The binder, an antibody Fv, covers a mixed surface on the uncharacterized protein aq_668 from Aquifex aeolicus. Its VH domain meets hydrophobic strand residues and a nearby loop, while VL lies over a patch of basic and nonpolar side chains.

Target sequence: MSSVKFLQNLKRINEEDLRNLMEKGETFVLYVRSERLYDKVKEIFDVDVVFPELAKSFEGIPFYWGDADELKELNVIPPSVLIFKEGKPVEFLQGIKTWAEYTRKLKESLLC

Starting binder: VH: EVTLKESGPALVKPTQTLTLTCTFSGFSLSTSIVNVGWIRQPPGKALEWLANINLGDQKYYNPSLKNRLTISKDTSKNQVVLTMTNMDPVDTATYYCARITPDGDTVWGQGTMVTVSS VL: DIQMTQSPSSLSASVGDRVTITCLASEDISVYVAWYQQKPGKAPKLLIYAADFLGSGVPSRFSGSGSGTDYTLTISSLQPEDFATYYCQQLYSYPYTFGGGTKVEIK

Predicted structure:
Amino acid sequence: MSSVKFLQNLKRINEEDLRNLMEKGETFVLYVRSERLYDKVKEIFDVDVVFPELAKSFEGIPFYWGDADELKELNVIPPSVLIFKEGKPVEFLQGIKTWAEYTRKLKESLLC
Amino acid sequence: EVTLKESGPALVKPTQTLTLTCTFSGFSLSTSIVNVGWIRQPPGKALEWLANINLGDQKYYNPSLKNRLTISKDTSKNQVVLTMTNMDPVDTATYYCARITPDGDTVWGQGTMVTVSS
Amino acid sequence: DIQMTQSPSSLSASVGDRVTITCLASEDISVYVAWYQQKPGKAPKLLIYAADFLGSGVPSRFSGSGSGTDYTLTISSLQPEDFATYYCQQLYSYPYTFGGGTKVEIK
């Protein structure tokens, strides 16, 4: 029923995991979604589908996801894709974006 | 519990620059967990959103005021600062800071009244 | 910019009445609307977020509904402490615009 199943091969993280990644200065991509709002926010389905495909296209950088209710300190609107570089958030992509927009932002963050 | 408190001058002369400070307790800006906005309300009038500073230092401004507003954060003091240039009597309002949470609770400061007059 | 058209601008009602306040967004805002109560001399207080979720500590007589462009705040049985001005705010896209407010007076 829920499209969260498309994320099954990606690691789900909570707030403690996020804090640890930030403290270690890791570079990663985080998708924040909401199961609570899933039936009301149509864009969550779209990003549930697109995010694993982005992960397949960008080797060498971890792709994680989490639920906004388990990541409350982020305080972002689900669905959102965030890019962290050296433990710091550098990009915030709220809602569904085009493939070109996602890939451009990821290239800008990863190749520099 | 997160609390916010606005501080700044109660009286500003026309053409002067207003600087308002929002000080936080109950969390630390050093973790960059910030979705803080400024809202104003002229006496007897509706609320007007002014600016936001979000996680990662992303900044957004009301387009009708964009050339007059600057928002920033000072993590060493747990503060968010709003600067508004070229003040005019029509800018007389109560100014609020708020931790805006689109999918949850929004926490407002108590507000600070700013009067702009000669 | 997304415009929020709030109606009515004021109303008078008796204790126990059902009160309905509406906001129309100029474009689809999904469900990202908040409703606030503001009493004279006080900061606004969150009542409803994401169209229909109650804020912390908010009495159950308050409810929200709507999707797309049409949103409603309902007070099922008006109480004397509900004298206030009510605002909607869209939180879908910047600028985070407010409705014009609804002043509720208790007769």

All structures here are modeled, so every binding effect is a prediction rather than a measurement. Numbering runs sequentially along each chain. Binder residues are marked VH or VL, and unmarked residues belong to the target. Each candidate is compared with the parent sequence, the best design so far.

Q: How do VH Thr31Glu and VH Asp103Thr affect binding?

A: Predicted binding is about unchanged, so the parent sequence stays. VH Thr31 has no steady contact, whereas glutamate sits near the like-charged Glu23. VH Thr103 still meets Pro78 but loses a backbone hydrogen bond to Arg36. The pose shifts, and new hydrogen bonds to Glu73 and Asn75 may compensate.

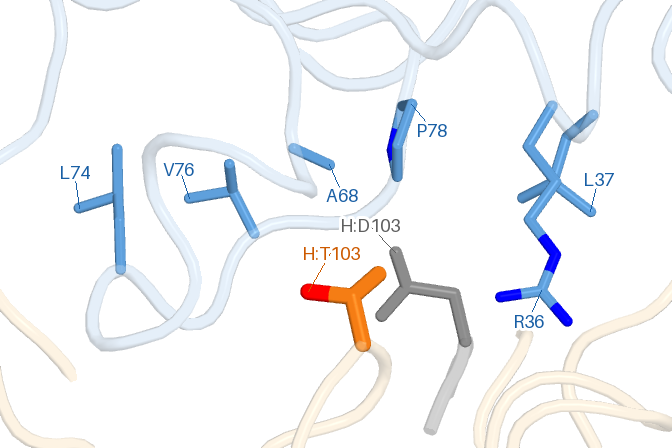
VH Asp103Thr, with the old side chain gray, the new one orange and target residues, including Arg36 and Pro78, blue. The close-ups each come from a single predicted structure, whose polar contacts are dashed; some don't hold up in repeat predictions, and the text doesn't count them.

Q: Are VH Ile33Gly and VL Tyr94Ser tolerated without loss of affinity?

A: No, predicted affinity falls. Glycine gives up most of isoleucine's contact with Glu73 and may loosen the loop. Neither residue at VL 94 steadily touches the target, though an indirect effect remains possible.

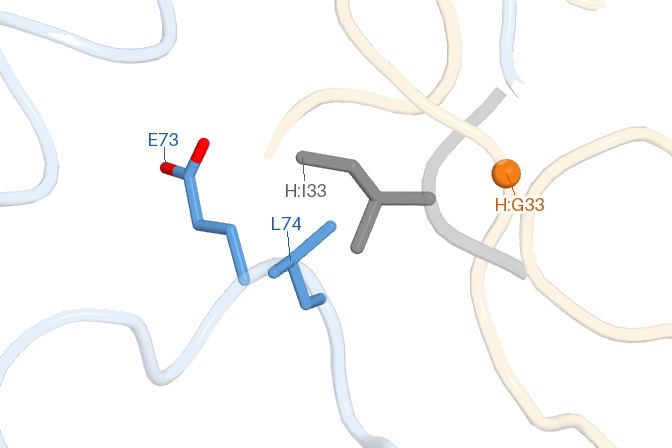
VH Ile33Gly beside Glu73 and Leu74.

Q: Do VH Leu55Phe and VH Thr101Ser make a better, worse or equivalent binder?

A: A far worse binder is predicted. In the parent sequence, VH Leu55 rests on Pro89 and Phe92, and VH Thr101 on Asn75. The candidate cannot be placed reliably, so contacts cannot explain the loss.

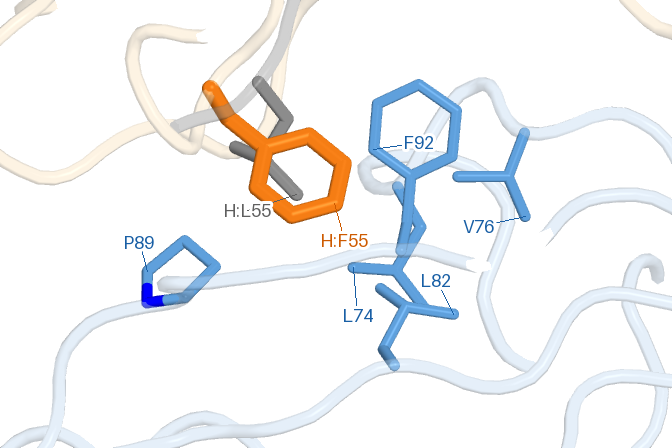
VH Leu55Phe with Leu82, Pro89 and Phe92.

Q: What is the binding outcome of VH Thr101Pro with VL Tyr32Trp?

A: Predicted binding improves, and this becomes the parent sequence. Tryptophan keeps tyrosine's contacts with Val41 and Ile77 and trades a hydrogen bond to the Pro78 backbone for packing against that residue. VH Pro101 largely withdraws from Asn75. The broader ring plausibly suits this nonpolar patch, though the mutations are not separated here.

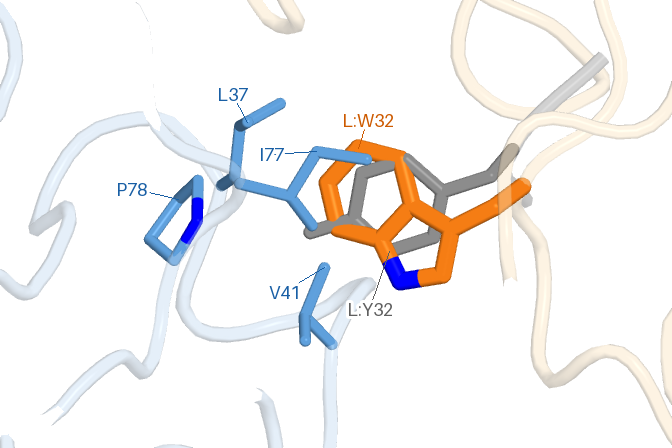
VL Tyr32Trp among Leu37, Val41, Ile77 and Pro78.

Q: Is VL Val31Tyr tolerated without loss of affinity?

A: Yes, with similar modeled affinity, but it is not kept. Tyrosine lies against Lys40, which valine only grazes. Losses elsewhere, including VL Tyr49's hydrogen bond to Arg36, may cancel the gain.

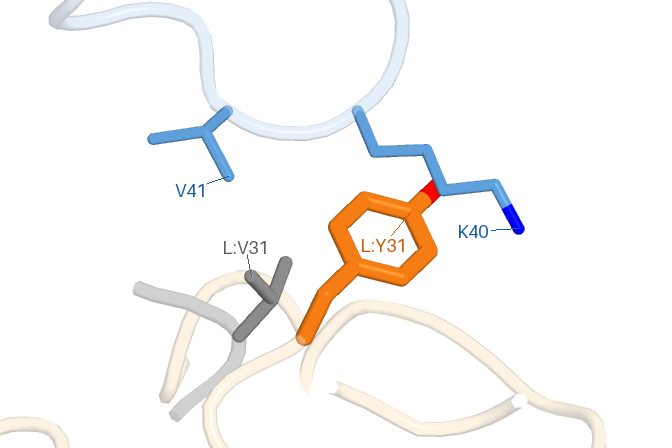
VL Val31Tyr beside Lys40 and Val41.

Q: Is VH Ile33Ser better, worse or equivalent?

A: Equivalent in predicted binding, so the parent sequence stands. Isoleucine touches Met22, Glu73 and Leu74, while serine just brushes Glu73. The pose shifts and VH Ser32 hydrogen-bonds to Glu73, perhaps making up the difference.

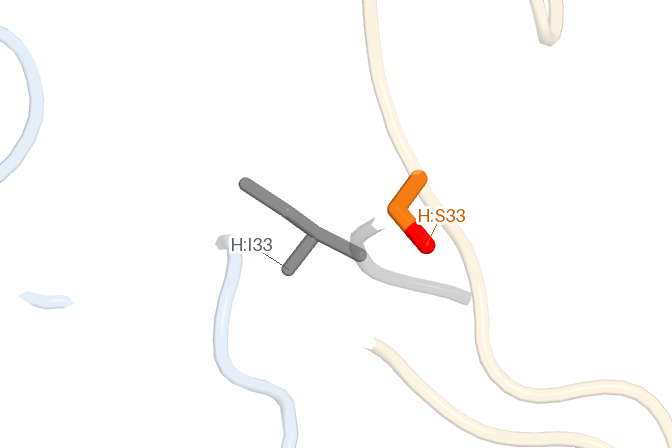
VH Ile33Ser, with the old binder laid onto the new pose and no target residue near enough to draw.

Q: How does binding respond to VH Leu55Phe with VH Pro101Ser?

A: Computed binding improves, and both mutations carry forward. As the pose shifts, phenylalanine keeps Pro89 and exchanges Leu82 and Phe92 for Met22, Leu74 and Phe84, a hydrophobic setting suited to an aromatic ring. VH Ser101, like proline, only skims Asn75, and VH Asp103 gains a salt bridge to Arg36.

This candidate differs from the earlier, far worse VH Phe55/Ser101 candidate only by VL Trp32, so the pair's value depends on a residue in the other chain.

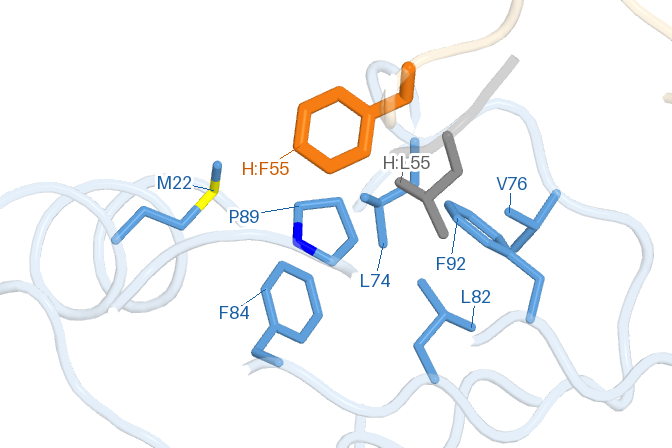
VH Leu55Phe among Met22, Leu74, Phe84 and Pro89.

Q: Does affinity hold with VH Ile33Lys?

A: Yes, predicted affinity is level, and isoleucine stays. Lysine retains the Glu73 and Leu74 contacts, reaches Leu18 and Met22, and forms salt bridges with Glu15 and Glu73. The cost of desolvating and ordering a flexible, charged side chain may offset these additions.

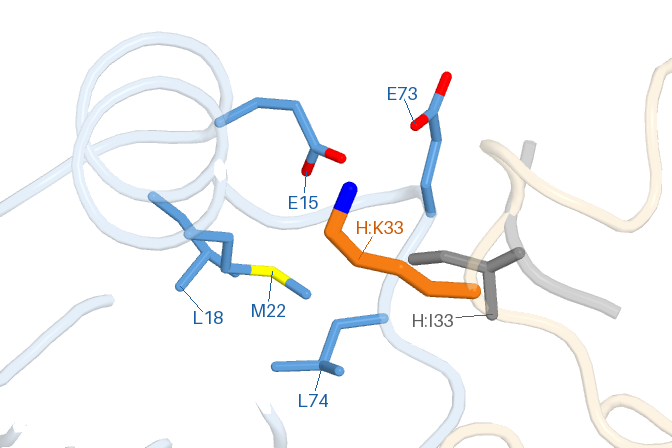
VH Ile33Lys with Glu15, Leu18, Met22 and Glu73.

Q: Are VH Asn35Tyr and VL Leu91Ile together better, worse or equivalent?

A: Far worse for predicted binding. Glancing contacts become firmer, VH Tyr35 with Asn75 and VL Ile91 with Ile77, but the VH Asp103 salt bridge to Arg36 disappears, as does VL Trp32's contact with Leu37. Closer local packing may disturb the wider fit.

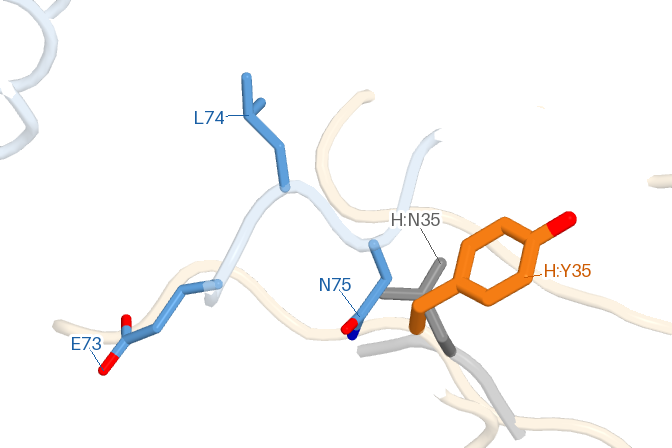
VH Asn35Tyr beside Glu73, Leu74 and Asn75.

Q: What happens to binding with VH Asn35Tyr and VL Phe53Trp?

A: Predicted binding is impaired. VH Tyr35 presses on Glu73 and Asn75, and VL Trp53 adds Lys40 to phenylalanine's Arg36 and Leu37 contacts, while VH Phe55 loses Met22. Both candidates with VH Tyr35 fall behind, suggesting it is too bulky, though neither isolates it.

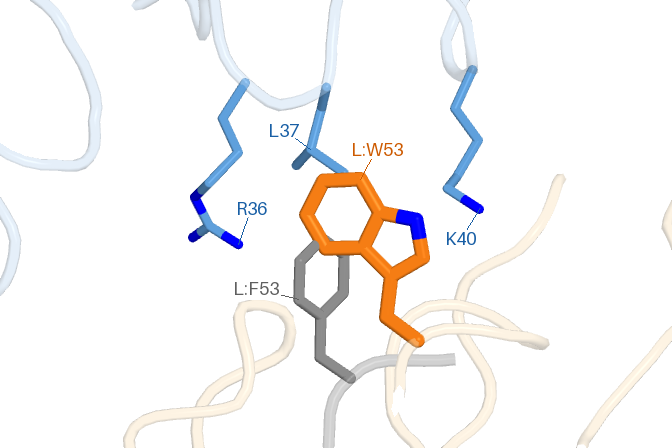
VL Phe53Trp with Arg36, Leu37 and Lys40.

Q: Are VH Asn54Tyr and VH Ser101Phe tolerated?

A: No, modeled affinity drops. Both original residues make only slight contact. VH Tyr54 meets Phe92 and hydrogen-bonds to the Asn75 backbone, and VH Phe101 covers Asn75 and Val76. However, VH Phe55 leaves Pro89 and VH Ile33 leaves Leu74, so the added rings may displace useful packing.

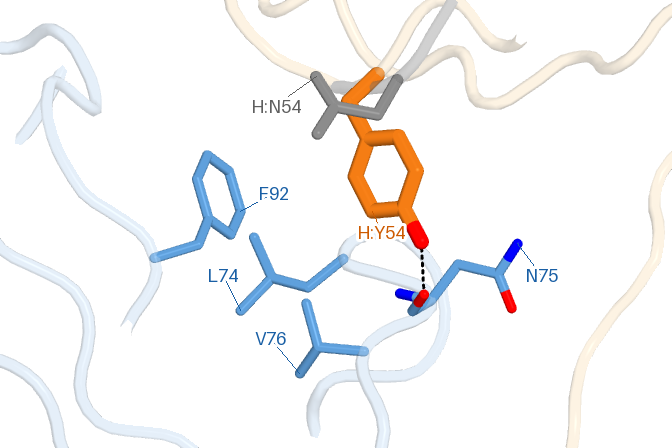
VH Asn54Tyr near Asn75 and Phe92.

Q: Does VL Phe53Asp give a better, worse or equivalent binder?

A: A better binder is predicted, and it becomes the parent sequence. Packing against Arg36 and Leu37 gives way to a salt bridge with Lys40, and VL Ala50 gains a backbone hydrogen bond to that lysine. This single mutation suggests that complementary charge suits the basic patch better than an aromatic ring.

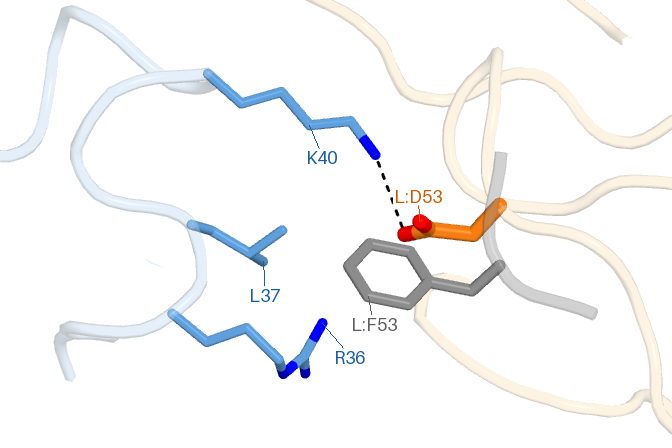
VL Phe53Asp with Arg36, Leu37 and Lys40.

Q: How do VH Ile33Asn and VL Trp32Gln affect binding?

A: Predicted binding is severely impaired. VH Asn33 adds hydrogen bonds to the Glu73 backbone where isoleucine only packs. VL Gln32 keeps Ile77 and bonds to the Pro78 backbone but abandons Leu37 and Val41, and the Arg36 salt bridge also goes. Lost hydrophobic coverage is a likely contributor.

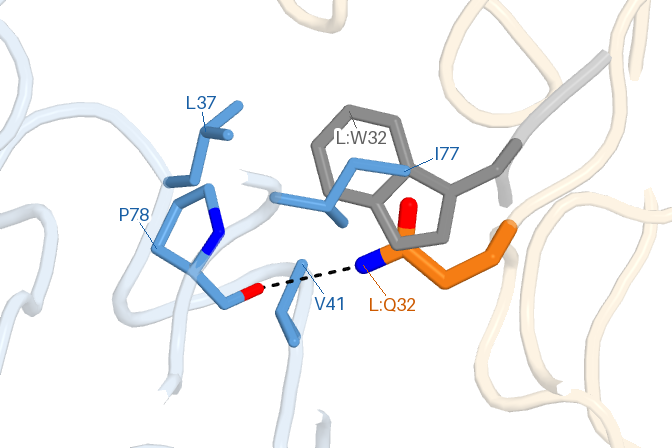
VL Trp32Gln among Leu37, Val41, Ile77 and Pro78.

Q: Can the binder take VH Ile33Ser and VH Asp103Tyr without losing affinity?

A: Yes, expected affinity is about the same, though neither is kept. VH Ser33 maintains contact with Glu73 and adds a backbone hydrogen bond. VH Tyr103 forfeits the Arg36 salt bridge but removes a negative charge near Asp69, lies against Ala68, Asn75 and Pro78, and bonds to the Val76 backbone, apparently an even trade.

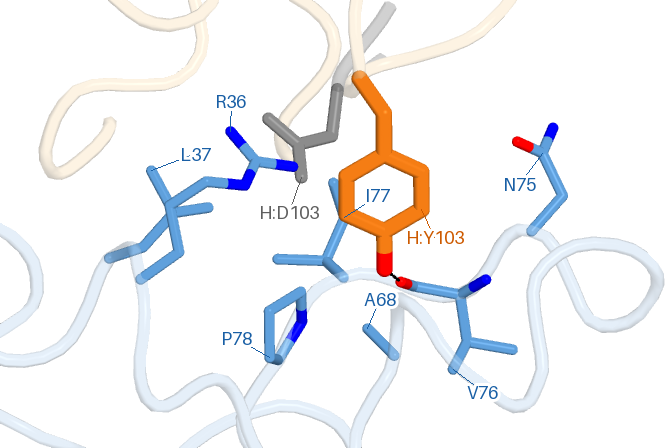
VH Asp103Tyr with Arg36, Ala68, Asn75, Val76 and Pro78.

Q: Is VH Asp103Thr alone better, worse or equivalent?

A: Worse for predicted binding. Threonine replaces the Arg36 salt bridge with a backbone hydrogen bond and touches Leu37 and Pro78, while hydrogen bonds to Asn75 vanish elsewhere. It may compensate less fully than tyrosine. In the earlier, neutral candidate containing this mutation, aspartate has no salt bridge to lose.

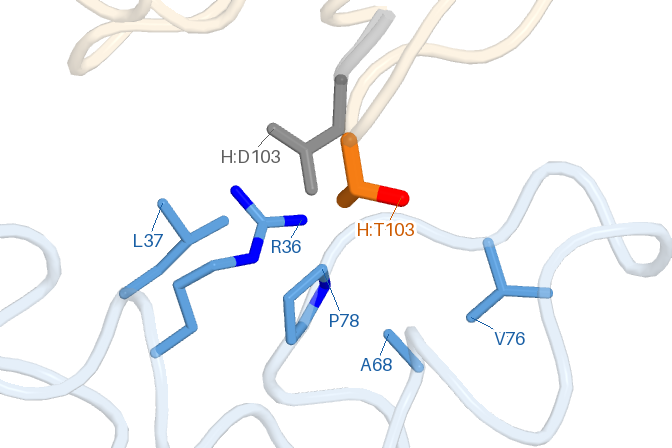
VH Asp103Thr beside Arg36, Leu37 and Pro78.

Q: What is the binding outcome of VH Ile33Ser with VH Gln58Ile?

A: Computed binding is essentially unchanged, and the parent sequence remains. Serine loosens the Glu73 contact, while VH Ile58 rests on Phe92 as glutamine does. That contact seems not to need a polar side chain.

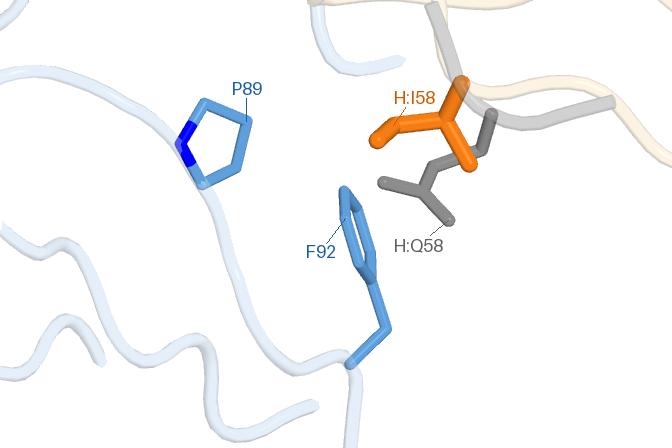
VH Gln58Ile beside Pro89 and Phe92.

Q: Are VH Ile33Val and VH Pro102Met tolerated without loss of affinity?

A: No, predicted affinity declines. Valine loses steady contact with Glu73. Methionine keeps proline's Ile77 contact and adds Asn75, but neighboring VH Asp103 switches its salt bridge from Arg36 to Lys72. Proline's rigidity may help position this loop, although either mutation could be responsible.

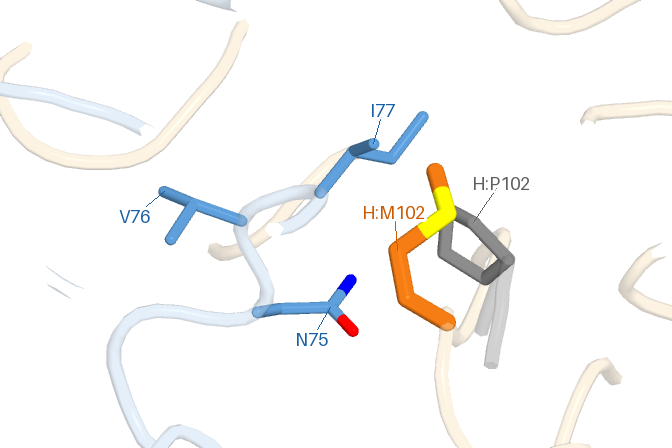
VH Pro102Met with Asn75, Val76 and Ile77.

Q: Does VL Asp52Glu make a better, worse or equivalent binder?

A: A worse binder is predicted. Glutamate preserves the Lys40 salt bridge and adds packing there, but VL Val31 loses Lys40, and VH Asn35 and VH Ile100 lose contacts with Asn75. Since charge is conserved, the extra length probably disturbs the fit.

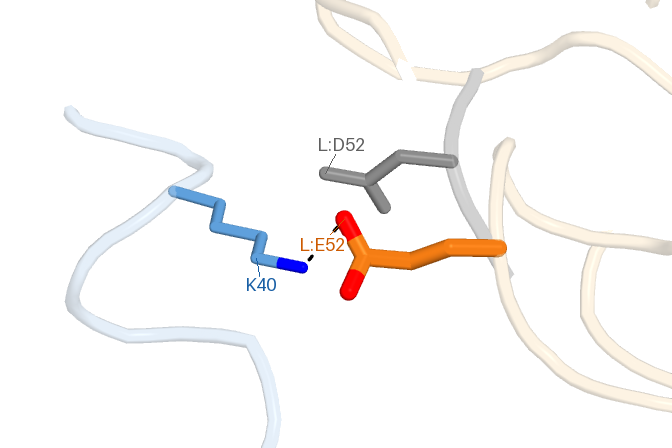
VL Asp52Glu beside Lys40.

Q: How does binding respond to VL Val31Trp with VL Asp53Trp?

A: Predicted binding is greatly impaired. Both original residues engage Lys40, valine through packing and aspartate through a salt bridge. No dependable pose emerges, so crowding and lost charge pairing are only possible explanations.

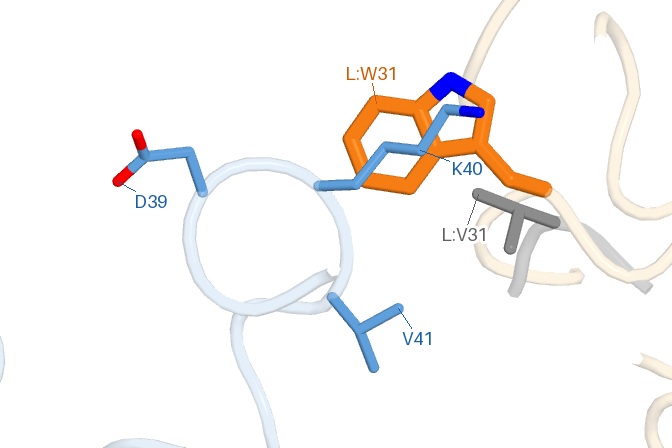
VL Val31Trp near Asp39, Lys40 and Val41.

The best design overall carries VH Leu55Phe, VH Thr101Ser, VL Tyr32Trp and VL Phe53Asp. It has a confidently modeled interface and is predicted to bind far better than the start.

Final binder: VH: EVTLKESGPALVKPTQTLTLTCTFSGFSLSTSIVNVGWIRQPPGKALEWLANINFGDQKYYNPSLKNRLTISKDTSKNQVVLTMTNMDPVDTATYYCARISPDGDTVWGQGTMVTVSS VL: DIQMTQSPSSLSASVGDRVTITCLASEDISVWVAWYQQKPGKAPKLLIYAADDLGSGVPSRFSGSGSGTDYTLTISSLQPEDFATYYCQQLYSYPYTFGGGTKVEIK

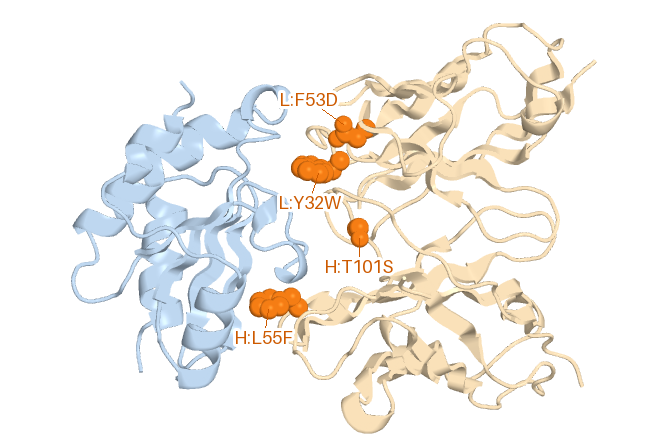
The whole final complex, with the target pale blue, the binder pale orange and side chains that differ from the start as orange spheres.

The predictions favor two aromatic anchors used together: VL Trp32 against Leu37, Val41, Ile77 and Pro78, and VH Phe55, accompanied by a small VH Ser101, against Met22, Leu74, Phe84, Pro89 and Phe92. They also favor short acidic side chains at the basic patch, with VL Asp52 and VL Asp53 on Lys40 and VH Asp103 on Arg36, although tyrosine appears workable at VH 103. Along the target's Asn75 to Ile77 loop, they support keeping VH Asn35, VH Pro102 and the backbone hydrogen bond from VH Ile100.

There is latitude for serine or lysine at VH 33, isoleucine at VH 58 and tyrosine at VL 31. The predictions argue against lengthening VL Asp52 or replacing a salt-bridged VH Asp103 with threonine. Less certainly, because the mutations come in pairs, they disfavor glycine at VH 33, glutamine at VL 32, large rings at VH 35, 54 and 101, and tryptophan at VL 31 and 53. Extra contacts alone do not promise better predicted binding, especially when they come at the expense of existing ones.